The target is a bacterial DUF2922 domain-containing protein. The site engaged by the starting antibody Fv spanned an acidic helical face, the adjoining loops and an exposed stretch of strand.

Target sequence: MGERRFFKVLVYEGGEEPKVEVTVPLKLAKWALKILPVVKGEVEKHADLDFESLKELLEEGFNELEELEPLDLVKVNDGDTRVRIAIE

Starting heavy and light chains: VH: QVQLVQSGAEMKKPGASVKVSCKASGYSSTHFYIHWVRQAPGQGLEWMGWIYFRSGRTNYAQKFQDWVTMTRDTSINTAYMELRLRSDDTAVYYCARSLPGFNIGAGEDWGQGTLVTVSS VL: DIQMTQSPSFLSASVGDRVTITCRASQGIYSNLAWYQQKPGKAPKLLIYAADSLHRGVPSRFGGSGSGTEFTLTISSLQPEDFATYYCQQDRSLPYTFGPGTKVEIK

Computed backbone of the complex, before any changes:
């Protein structure tokens, strides 16, 4: 029995407490494919996002994602707004 | 256990090419970038380009666009950088690995470096 | 290309000192900045990514801050193993350019 891995989305709006905090078991990572188009435009304003590679990664599914070390998929800081999308 | 191991030092003449290898071991995923970064003796770091290991898609710095070719062989977990050499290309060439996301340039693992000496 | 500069180019300090290194970008890069440590004859080692995020296994005496065009690396209490050259790197836009480095030496 291993520890559960998570896909997280955190959005901060000018404070230390997240305005949005979503935690999804990594087994449900396919839902991340539905989130990427929604956030793509905003992330690309702040970072050099390689959307094609991220999409390829998420399409590999749970087994490939579970083997990754914890990492930040998206980390945007725009002074007022901070966004973190991560695998933990 | 996770590491990048590069091929050994090379001595070349201007006009020759060099092909440096970078073997990735201990990684369970092929979803990563391999960056090539060079450092001339006593100088700073210069980014040359990346290859996405899974797909083989590349992006080169404009300076190197006509001189460098980056490839990989997924069956042996090895990336390659081939450079058509000029007299000022003496440097240590590093490979570095980064993960998909928005911090693409942040090299988390580095090879030991490969000295390429160009002499006439 | 986004040009990166660092100051100072050279810094002399004693064990226990607080050290601050500045990196500046020729245009805004938001928080797309990494810091590396390099010792002679060795590959660079990642310290900080995304301007202020400590890489796994890096001592907590290292910290990063900044956004836009100006960034700092701080070592809160310099240790003997911290004498090295420090580089910043932007990863907002290709090519992912490095700063020229700051050498930290023993006083």
């Amino acid at each position: 029995m291993g520890e559960r891995r998570f896909f997280k989305v955190l959005v901060y709006e000018g404070g230390e407490e997240p305005k949005v905090e979503v935690t999804v078991p990594l087994k449900l990572a396919k839902w991340a494919l539905k989130i990427l188009p929604v956030v793509k435009g905003e992330v690309e304003k702040h970072a050099d996002l390689d959307f094609e590679s991220l999409k390829e990664l998420l399409e590999e599914g749970f087994n490939e994602l579970e083997e990754l070390e914890p990492l930040d998929l998206v980390k945007v800081n725009d002074g007022d707004t901070r966004v973190r999308i991560a695998i933990e | 256990q996770v590491q990048l191991v590069q091929s050994g030092a090379e001595m070349k003449k201007p006009g020759a090419s060099v092909k440096v290898s970078c073997k990735a071991s201990g990684y369970s995923s092929t979803h990563f970038y391999i960056h090539w970064v060079r450092q001339a003796p006593g100088q700073g770091l210069e980014w040359m380009g990346w290859i996405y290991f899974r797909s083989g898609r590349t992006n080169y710095a404009q300076k190197f666009q006509d001189w460098v070719t980056m490839t990989r062989d997924t069956s042996i977990n090895t990336a390659y950088m081939e450079l058509r050499l000029r007299s000022d290309d003496t440097a240590v060439y590093y490979c570095a690995r980064s993960l998909p996301g928005f911090n693409i340039g942040a090299g988390e693992d580095w090879g030991q470096g490969t000295l390429v000496t160009v002499s006439s | 290309d986004i040009q990166m500069t660092q100051s100072p180019s050279f810094l002399s300090a004693s064990v226990g000192d607080r050290v601050t290194i500045t990196c500046r970008a020729s245009q805004g890069i938001y928080s797309n900045l990494a810091w590396y440590q390099q010792k002679p004859g060795k590959a660079p080692k990642l310290l900080i990514y995304a301007a202020d995020s400590l890489h796994r296994g890096v001592p907590s005496r290292f910290g990063g801050s900044g956004s836009g065009t100006e960034f700092t690396l701080t070592i809160s209490s310099l240790q003997p193993e911290d004498f090295a050259t420090y580089y910043c790197q932007q990863d907002r836009s290709l090519p992912y350019t490095f700063g020229p480095g700051t050498k930290v030496e023993i006083k």

Residues are numbered sequentially along each chain. All structures and outcomes here are predictions from a structural model, plausible but untested by experiment. Each round was compared with the incumbent, the best design up to that point.

## Round 1: light Y49L

Light Y49L replaced a framework tyrosine that hydrogen-bonded to target Asp72. Affinity was expected to stay about the same, and the edit was dropped. The leucine made no steady target contact, while heavy Trp50 gained packing against target Asp50. The tyrosine's bond therefore seemed dispensable.

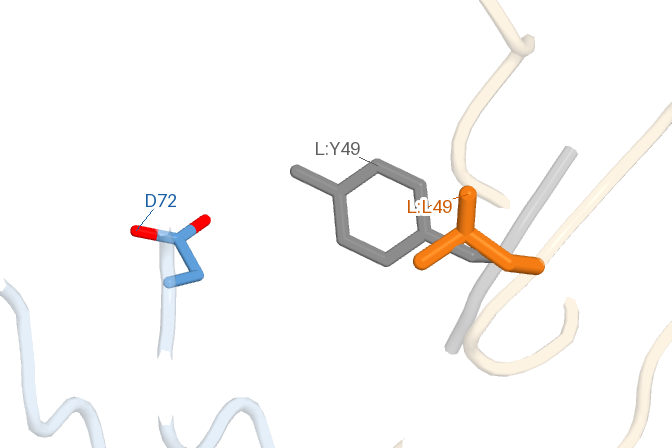
Light Y49L beside target Asp72, with the old side chain in gray, the new one in orange and target residues in blue. Here and below, any dashes link polar atoms that lie close in one sampled model; the text goes by what most predictions agree on, which may be fewer bonds.

## Round 2: heavy I104D

Heavy Ile104, in CDR-H3, packed against target Asp50 before the edit I104D. The change was expected to reduce affinity sharply and was discarded. The model could not place the variant reliably. A carboxylate beside target Asp48 and Asp50 probably introduced repulsion.

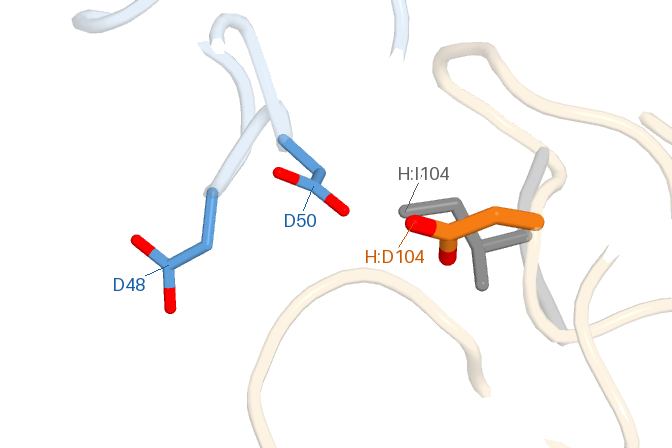
Heavy I104D with target Asp48 and Asp50.

## Round 3: light S53D

Light S53D altered a CDR-L2 serine hydrogen-bonded to target Lys75. With little change in predicted affinity, the incumbent stood. Despite its complementary charge, the aspartate only grazed Lys75, and the salt bridge from light Arg56 to target Glu69 disappeared.

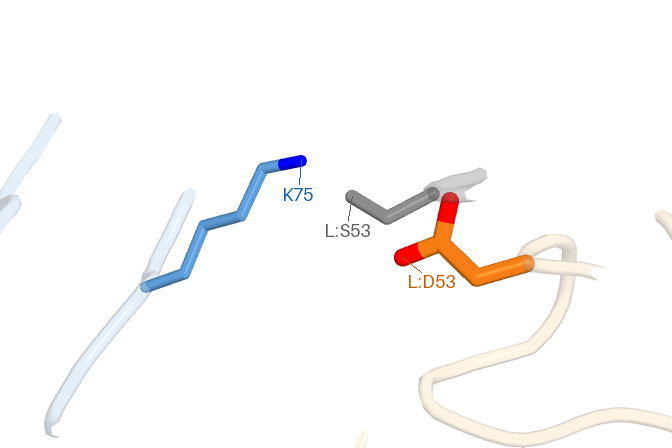
Light S53D with target Lys75.

## Round 4: heavy H31F and light R92K

Heavy H31F changed a CDR-H1 histidine lying against target Glu56, Leu57 and Glu60. Light R92K changed a CDR-L3 arginine that bonded to the backbone of target Lys45 and packed on His46 and Ala47. Together they were expected to leave affinity essentially unchanged, and neither was kept.

The phenylalanine retained the histidine's contacts and reached target Gly61. The lysine kept the packing but traded the Lys45 bond for a backbone bond to target Asp48, against which light Tyr96 no longer packed. Gains and losses may have cancelled.

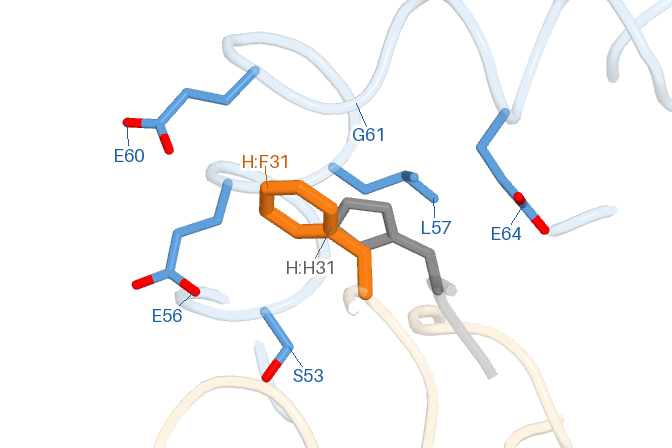
Heavy H31F with target Ser53, Glu56, Leu57, Glu60, Gly61 and Glu64.

## Round 5: heavy H31T and light S31L

Heavy H31T replaced the same histidine against target Glu56, Leu57 and Glu60, while light S31L replaced a CDR-L1 serine resting on target Asn77. The pair was expected to enhance affinity and became the incumbent.

The threonine still packed on Glu56 and Leu57 and hydrogen-bonded to Glu60. The leucine covered more of the target strand, from Lys75 to Asn77. Heavy Tyr27 and Ser28 also engaged target Glu67, although heavy Ser29 lost its bond to Glu64. Either the added polar pairing or the broader packing could have helped, since neither edit was tested alone.

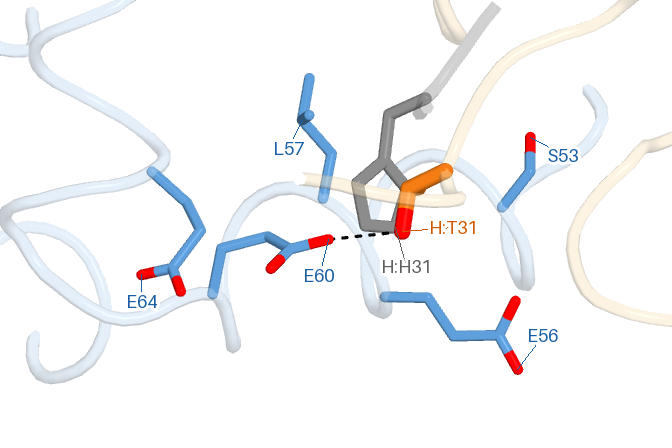
Heavy H31T with target Ser53, Glu56, Leu57, Glu60 and Glu64.

## Round 6: heavy Y33N

Heavy Y33N shortened a CDR-H1 residue that hydrogen-bonded to target Asp50 and Ser53 and packed on the latter. The edit was expected to reduce affinity and was rejected. The asparagine had no lasting target contact, probably for lack of reach, and heavy Tyr27 and Ser28 lost their hold on target Glu67.

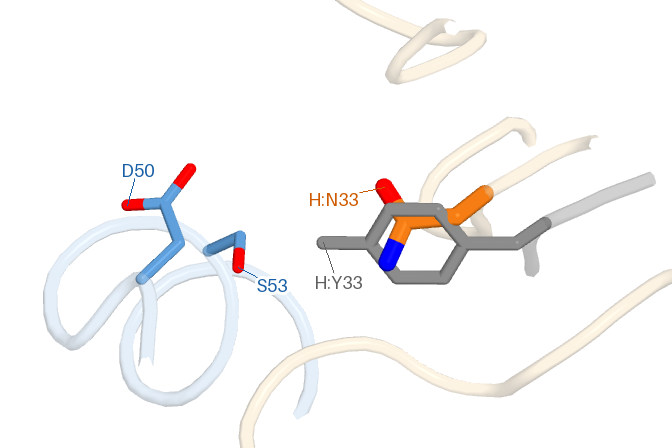
Heavy Y33N with target Asp50 and Ser53.

## Round 7: heavy E108W

Heavy Glu108, in CDR-H3, only brushed target Leu71 before E108W. No appreciable shift in affinity was expected, so the glutamate stayed. The tryptophan packed on Leu71, but light Leu31 lost contact with target Asn77 and light Arg92 with target Ala47, perhaps offsetting the gain.

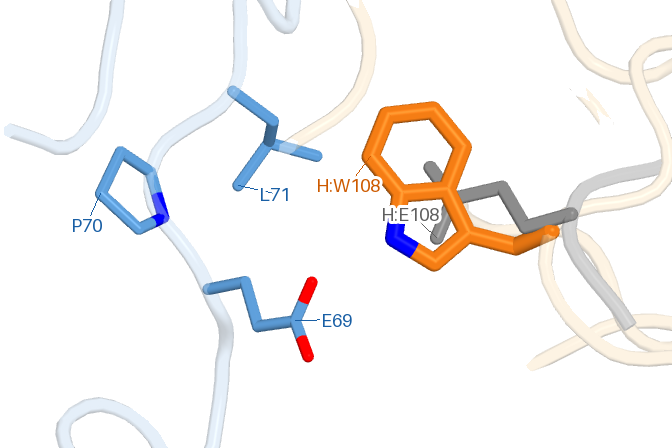
Heavy E108W with target Glu69, Pro70 and Leu71.

## Round 8: light D91H

Light D91H changed a CDR-L3 aspartate with no consistent target contact. This edit was expected to enhance affinity and was carried forward. The histidine scarcely met target Asp48, but light Asn32 and Arg92 bonded to the target backbone at His46 and Lys45, respectively. The benefit was plausibly indirect: removing a negative charge near Asp48 may have let the neighbouring residues settle.

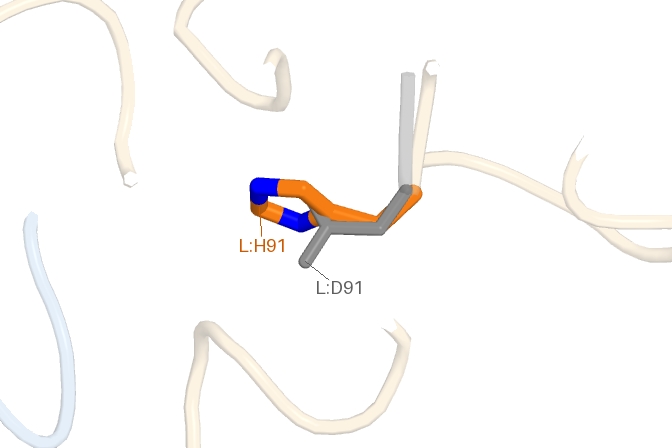
Light D91H, with no target residue close enough to be drawn.

## Round 9: heavy Y33K

Heavy Y33K again replaced the tyrosine bonded to target Asp50 and Ser53. Predicted affinity fell, and the tyrosine was retained. The lysine formed a salt bridge with Asp50 but left Ser53 unengaged. Together with the asparagine result, this suggested that the rigid ring's ability to serve both partners mattered more than complementary charge.

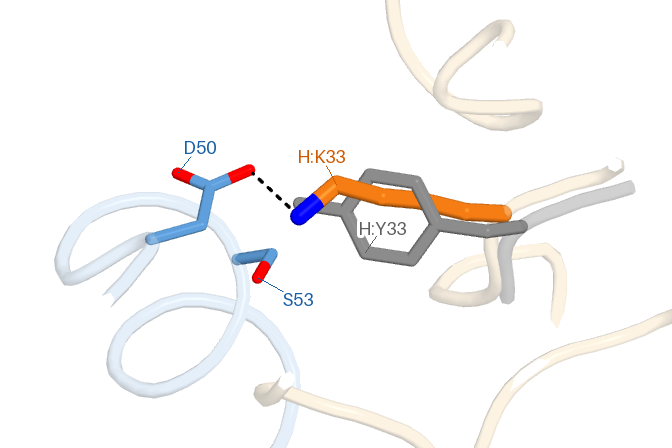
Heavy Y33K with target Asp50 and Ser53.

## Round 10: light Y96L

Light Tyr96, in CDR-L3, packed on and hydrogen-bonded to target Asp48. Its replacement, Y96L, was expected to be roughly neutral for affinity and was not adopted. The leucine lost steady contact, but light Arg92 gained bonds to the target backbone at His46 and Asp48, which may have compensated.

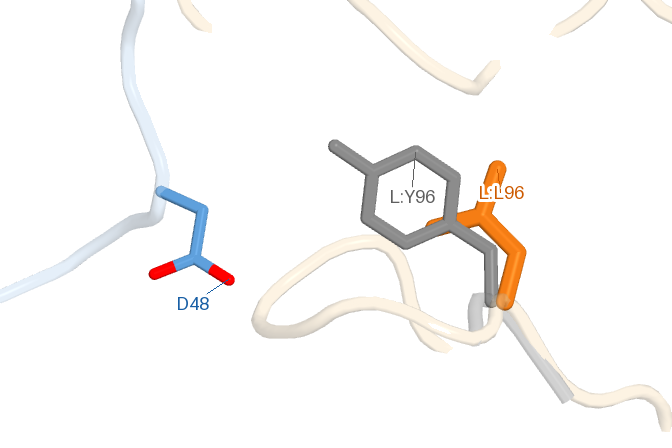
Light Y96L with target Asp48.

## Round 11: heavy R57Y

Heavy R57Y replaced a CDR-H2 arginine salt-bridged to target Asp50. Expected affinity hardly moved, and the incumbent remained. The tyrosine made no stable contact, while heavy Phe102 gained packing on target Val43 and Leu49. The salt bridge either contributed little or was balanced by these gains.

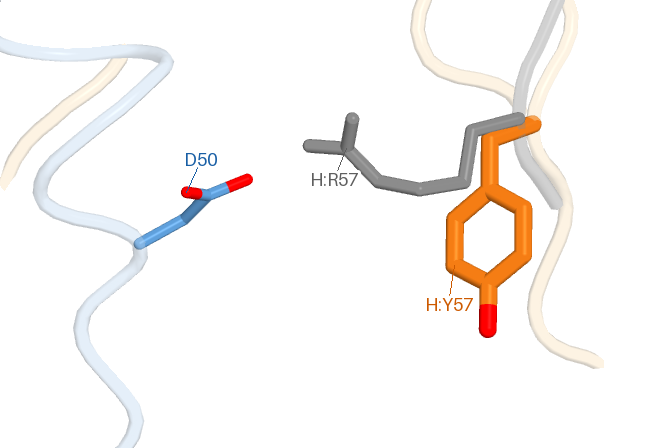
Heavy R57Y with target Asp50.

## Round 12: heavy F102T

Heavy Phe102, in CDR-H3, packed on target Ala47, Leu73, Val74 and Lys75 and formed a backbone-to-backbone hydrogen bond with Leu73. The edit F102T was expected to enhance affinity greatly, giving a new incumbent.

The threonine preserved that bond and the packing on Ala47 and Val74, and added hydrogen bonds to the backbone of Leu73 and Lys75. Heavy Ile104 also regained target Asp50. A small, neutral side chain whose hydroxyl could both donate and accept probably suited the strand edge better than a bulky ring.

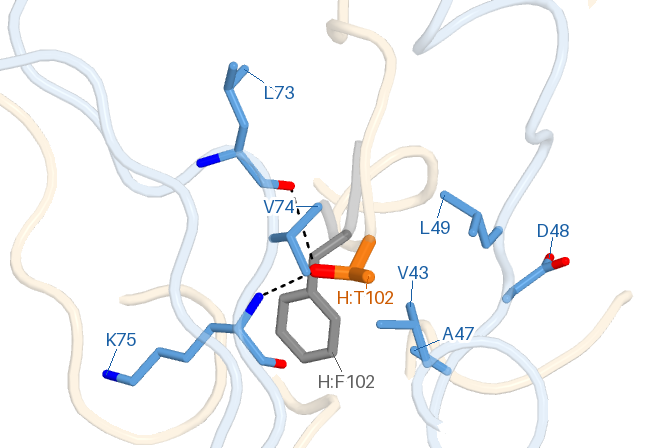
Heavy F102T with target Val43, Ala47, Asp48, Leu49, Leu73, Val74 and Lys75.

## Round 13: heavy T102D

Heavy T102D replaced the threonine bonded to the target backbone at Leu73 and Lys75. A large reduction in affinity was expected, and the threonine stayed. No dependable binding pose emerged. Aspartate lacks the hydroxyl donor and would probably have buried a charge among hydrophobic residues and backbone carbonyls.

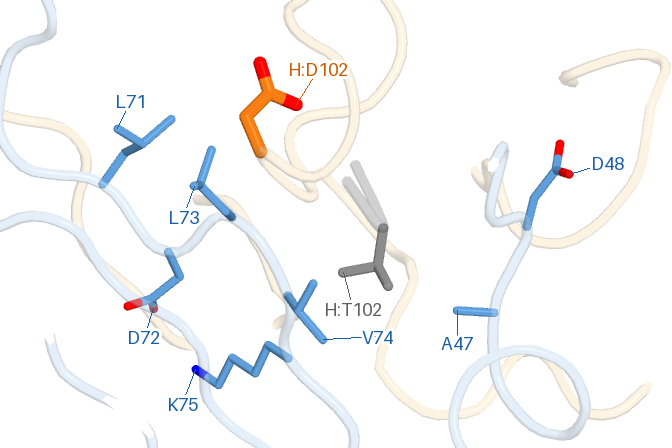
Heavy T102D overlaid on the incumbent's pose, with target Ala47, Asp48 and Leu71 to Lys75.

## Round 14: heavy G101N

Heavy Gly101, in CDR-H3, lightly touched target Asp48 to Asp50, Leu54, Leu73 and Val74. The edit G101N was expected to reduce affinity severely and was set aside. The asparagine packed on Leu73, but heavy Pro100 lost target Leu54 and heavy Ile104 lost target Asp50. The space was probably too tight for a side chain, or the loop needed glycine's flexibility.

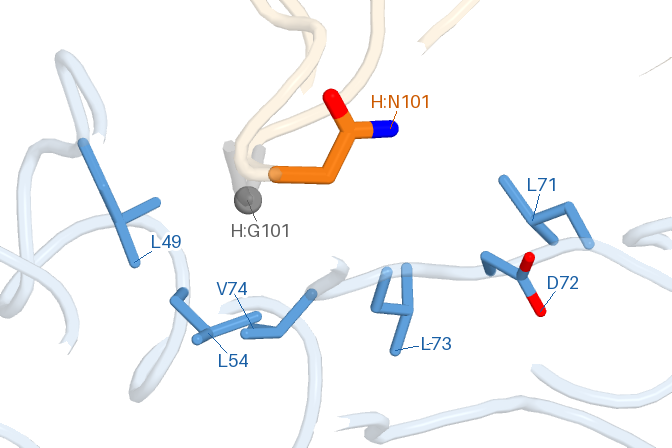
Heavy G101N with target Leu49, Leu54 and Leu71 to Val74.

## Round 15: light L31P

Light L31P changed the leucine lying along target Lys75, Val76 and Asn77. It was expected to reduce affinity substantially and was not kept. The proline missed Val76, and although light Tyr30 gained Asn77, heavy Thr102 lost its packing on target Ala47 and a bond to the Leu73 backbone. Proline's constrained backbone may have reshaped CDR-L1 and shifted the wider interface.

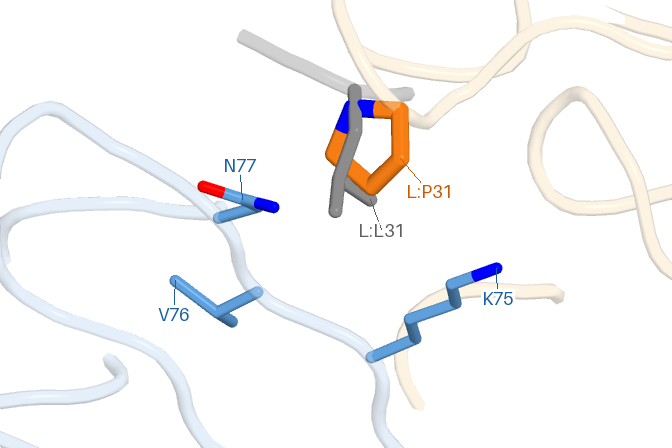
Light L31P with target Lys75, Val76 and Asn77.

## Final design and target preferences

The best design came from round 12 and carried heavy H31T and F102T with light S31L and D91H. Its interface was modelled with confidence, and it was expected to enhance affinity greatly over the starting design.

Final heavy and light chains: VH: QVQLVQSGAEMKKPGASVKVSCKASGYSSTTFYIHWVRQAPGQGLEWMGWIYFRSGRTNYAQKFQDWVTMTRDTSINTAYMELRLRSDDTAVYYCARSLPGTNIGAGEDWGQGTLVTVSS VL: DIQMTQSPSFLSASVGDRVTITCRASQGIYLNLAWYQQKPGKAPKLLIYAADSLHRGVPSRFGGSGSGTEFTLTISSLQPEDFATYYCQQHRSLPYTFGPGTKVEIK

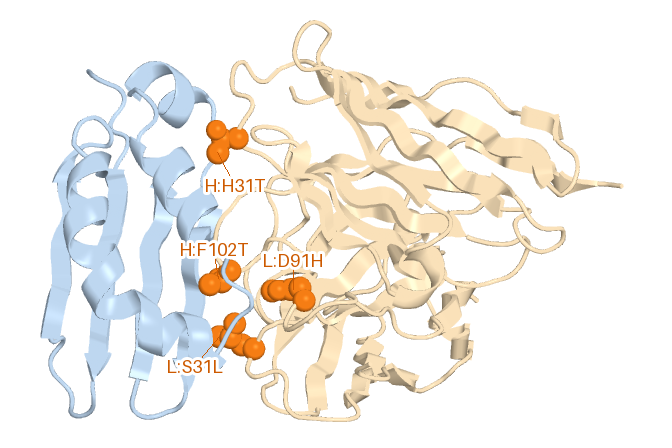
The final complex, with the target in pale blue, the binder in pale orange and side chains differing from the start as orange spheres.

The predictions favored a close CDR-H3 fit against the target strand at Leu73 to Lys75, with glycine at heavy 101 and a small hydroxyl-bearing residue at heavy 102. They also favored tyrosine at heavy 33, spanning target Asp50 and Ser53, and histidine over aspartate at light 91. Threonine at heavy 31, bonding to target Glu60, and leucine at light 31, covering the strand, were supported only as a pair.

Light Tyr49, light Tyr96 and heavy Arg57 each appeared replaceable, and extra aromatic bulk at heavy 108 brought no clear gain. The predictions weighed most strongly against aspartate at heavy 102 or 104, asparagine at heavy 101 and proline at light 31.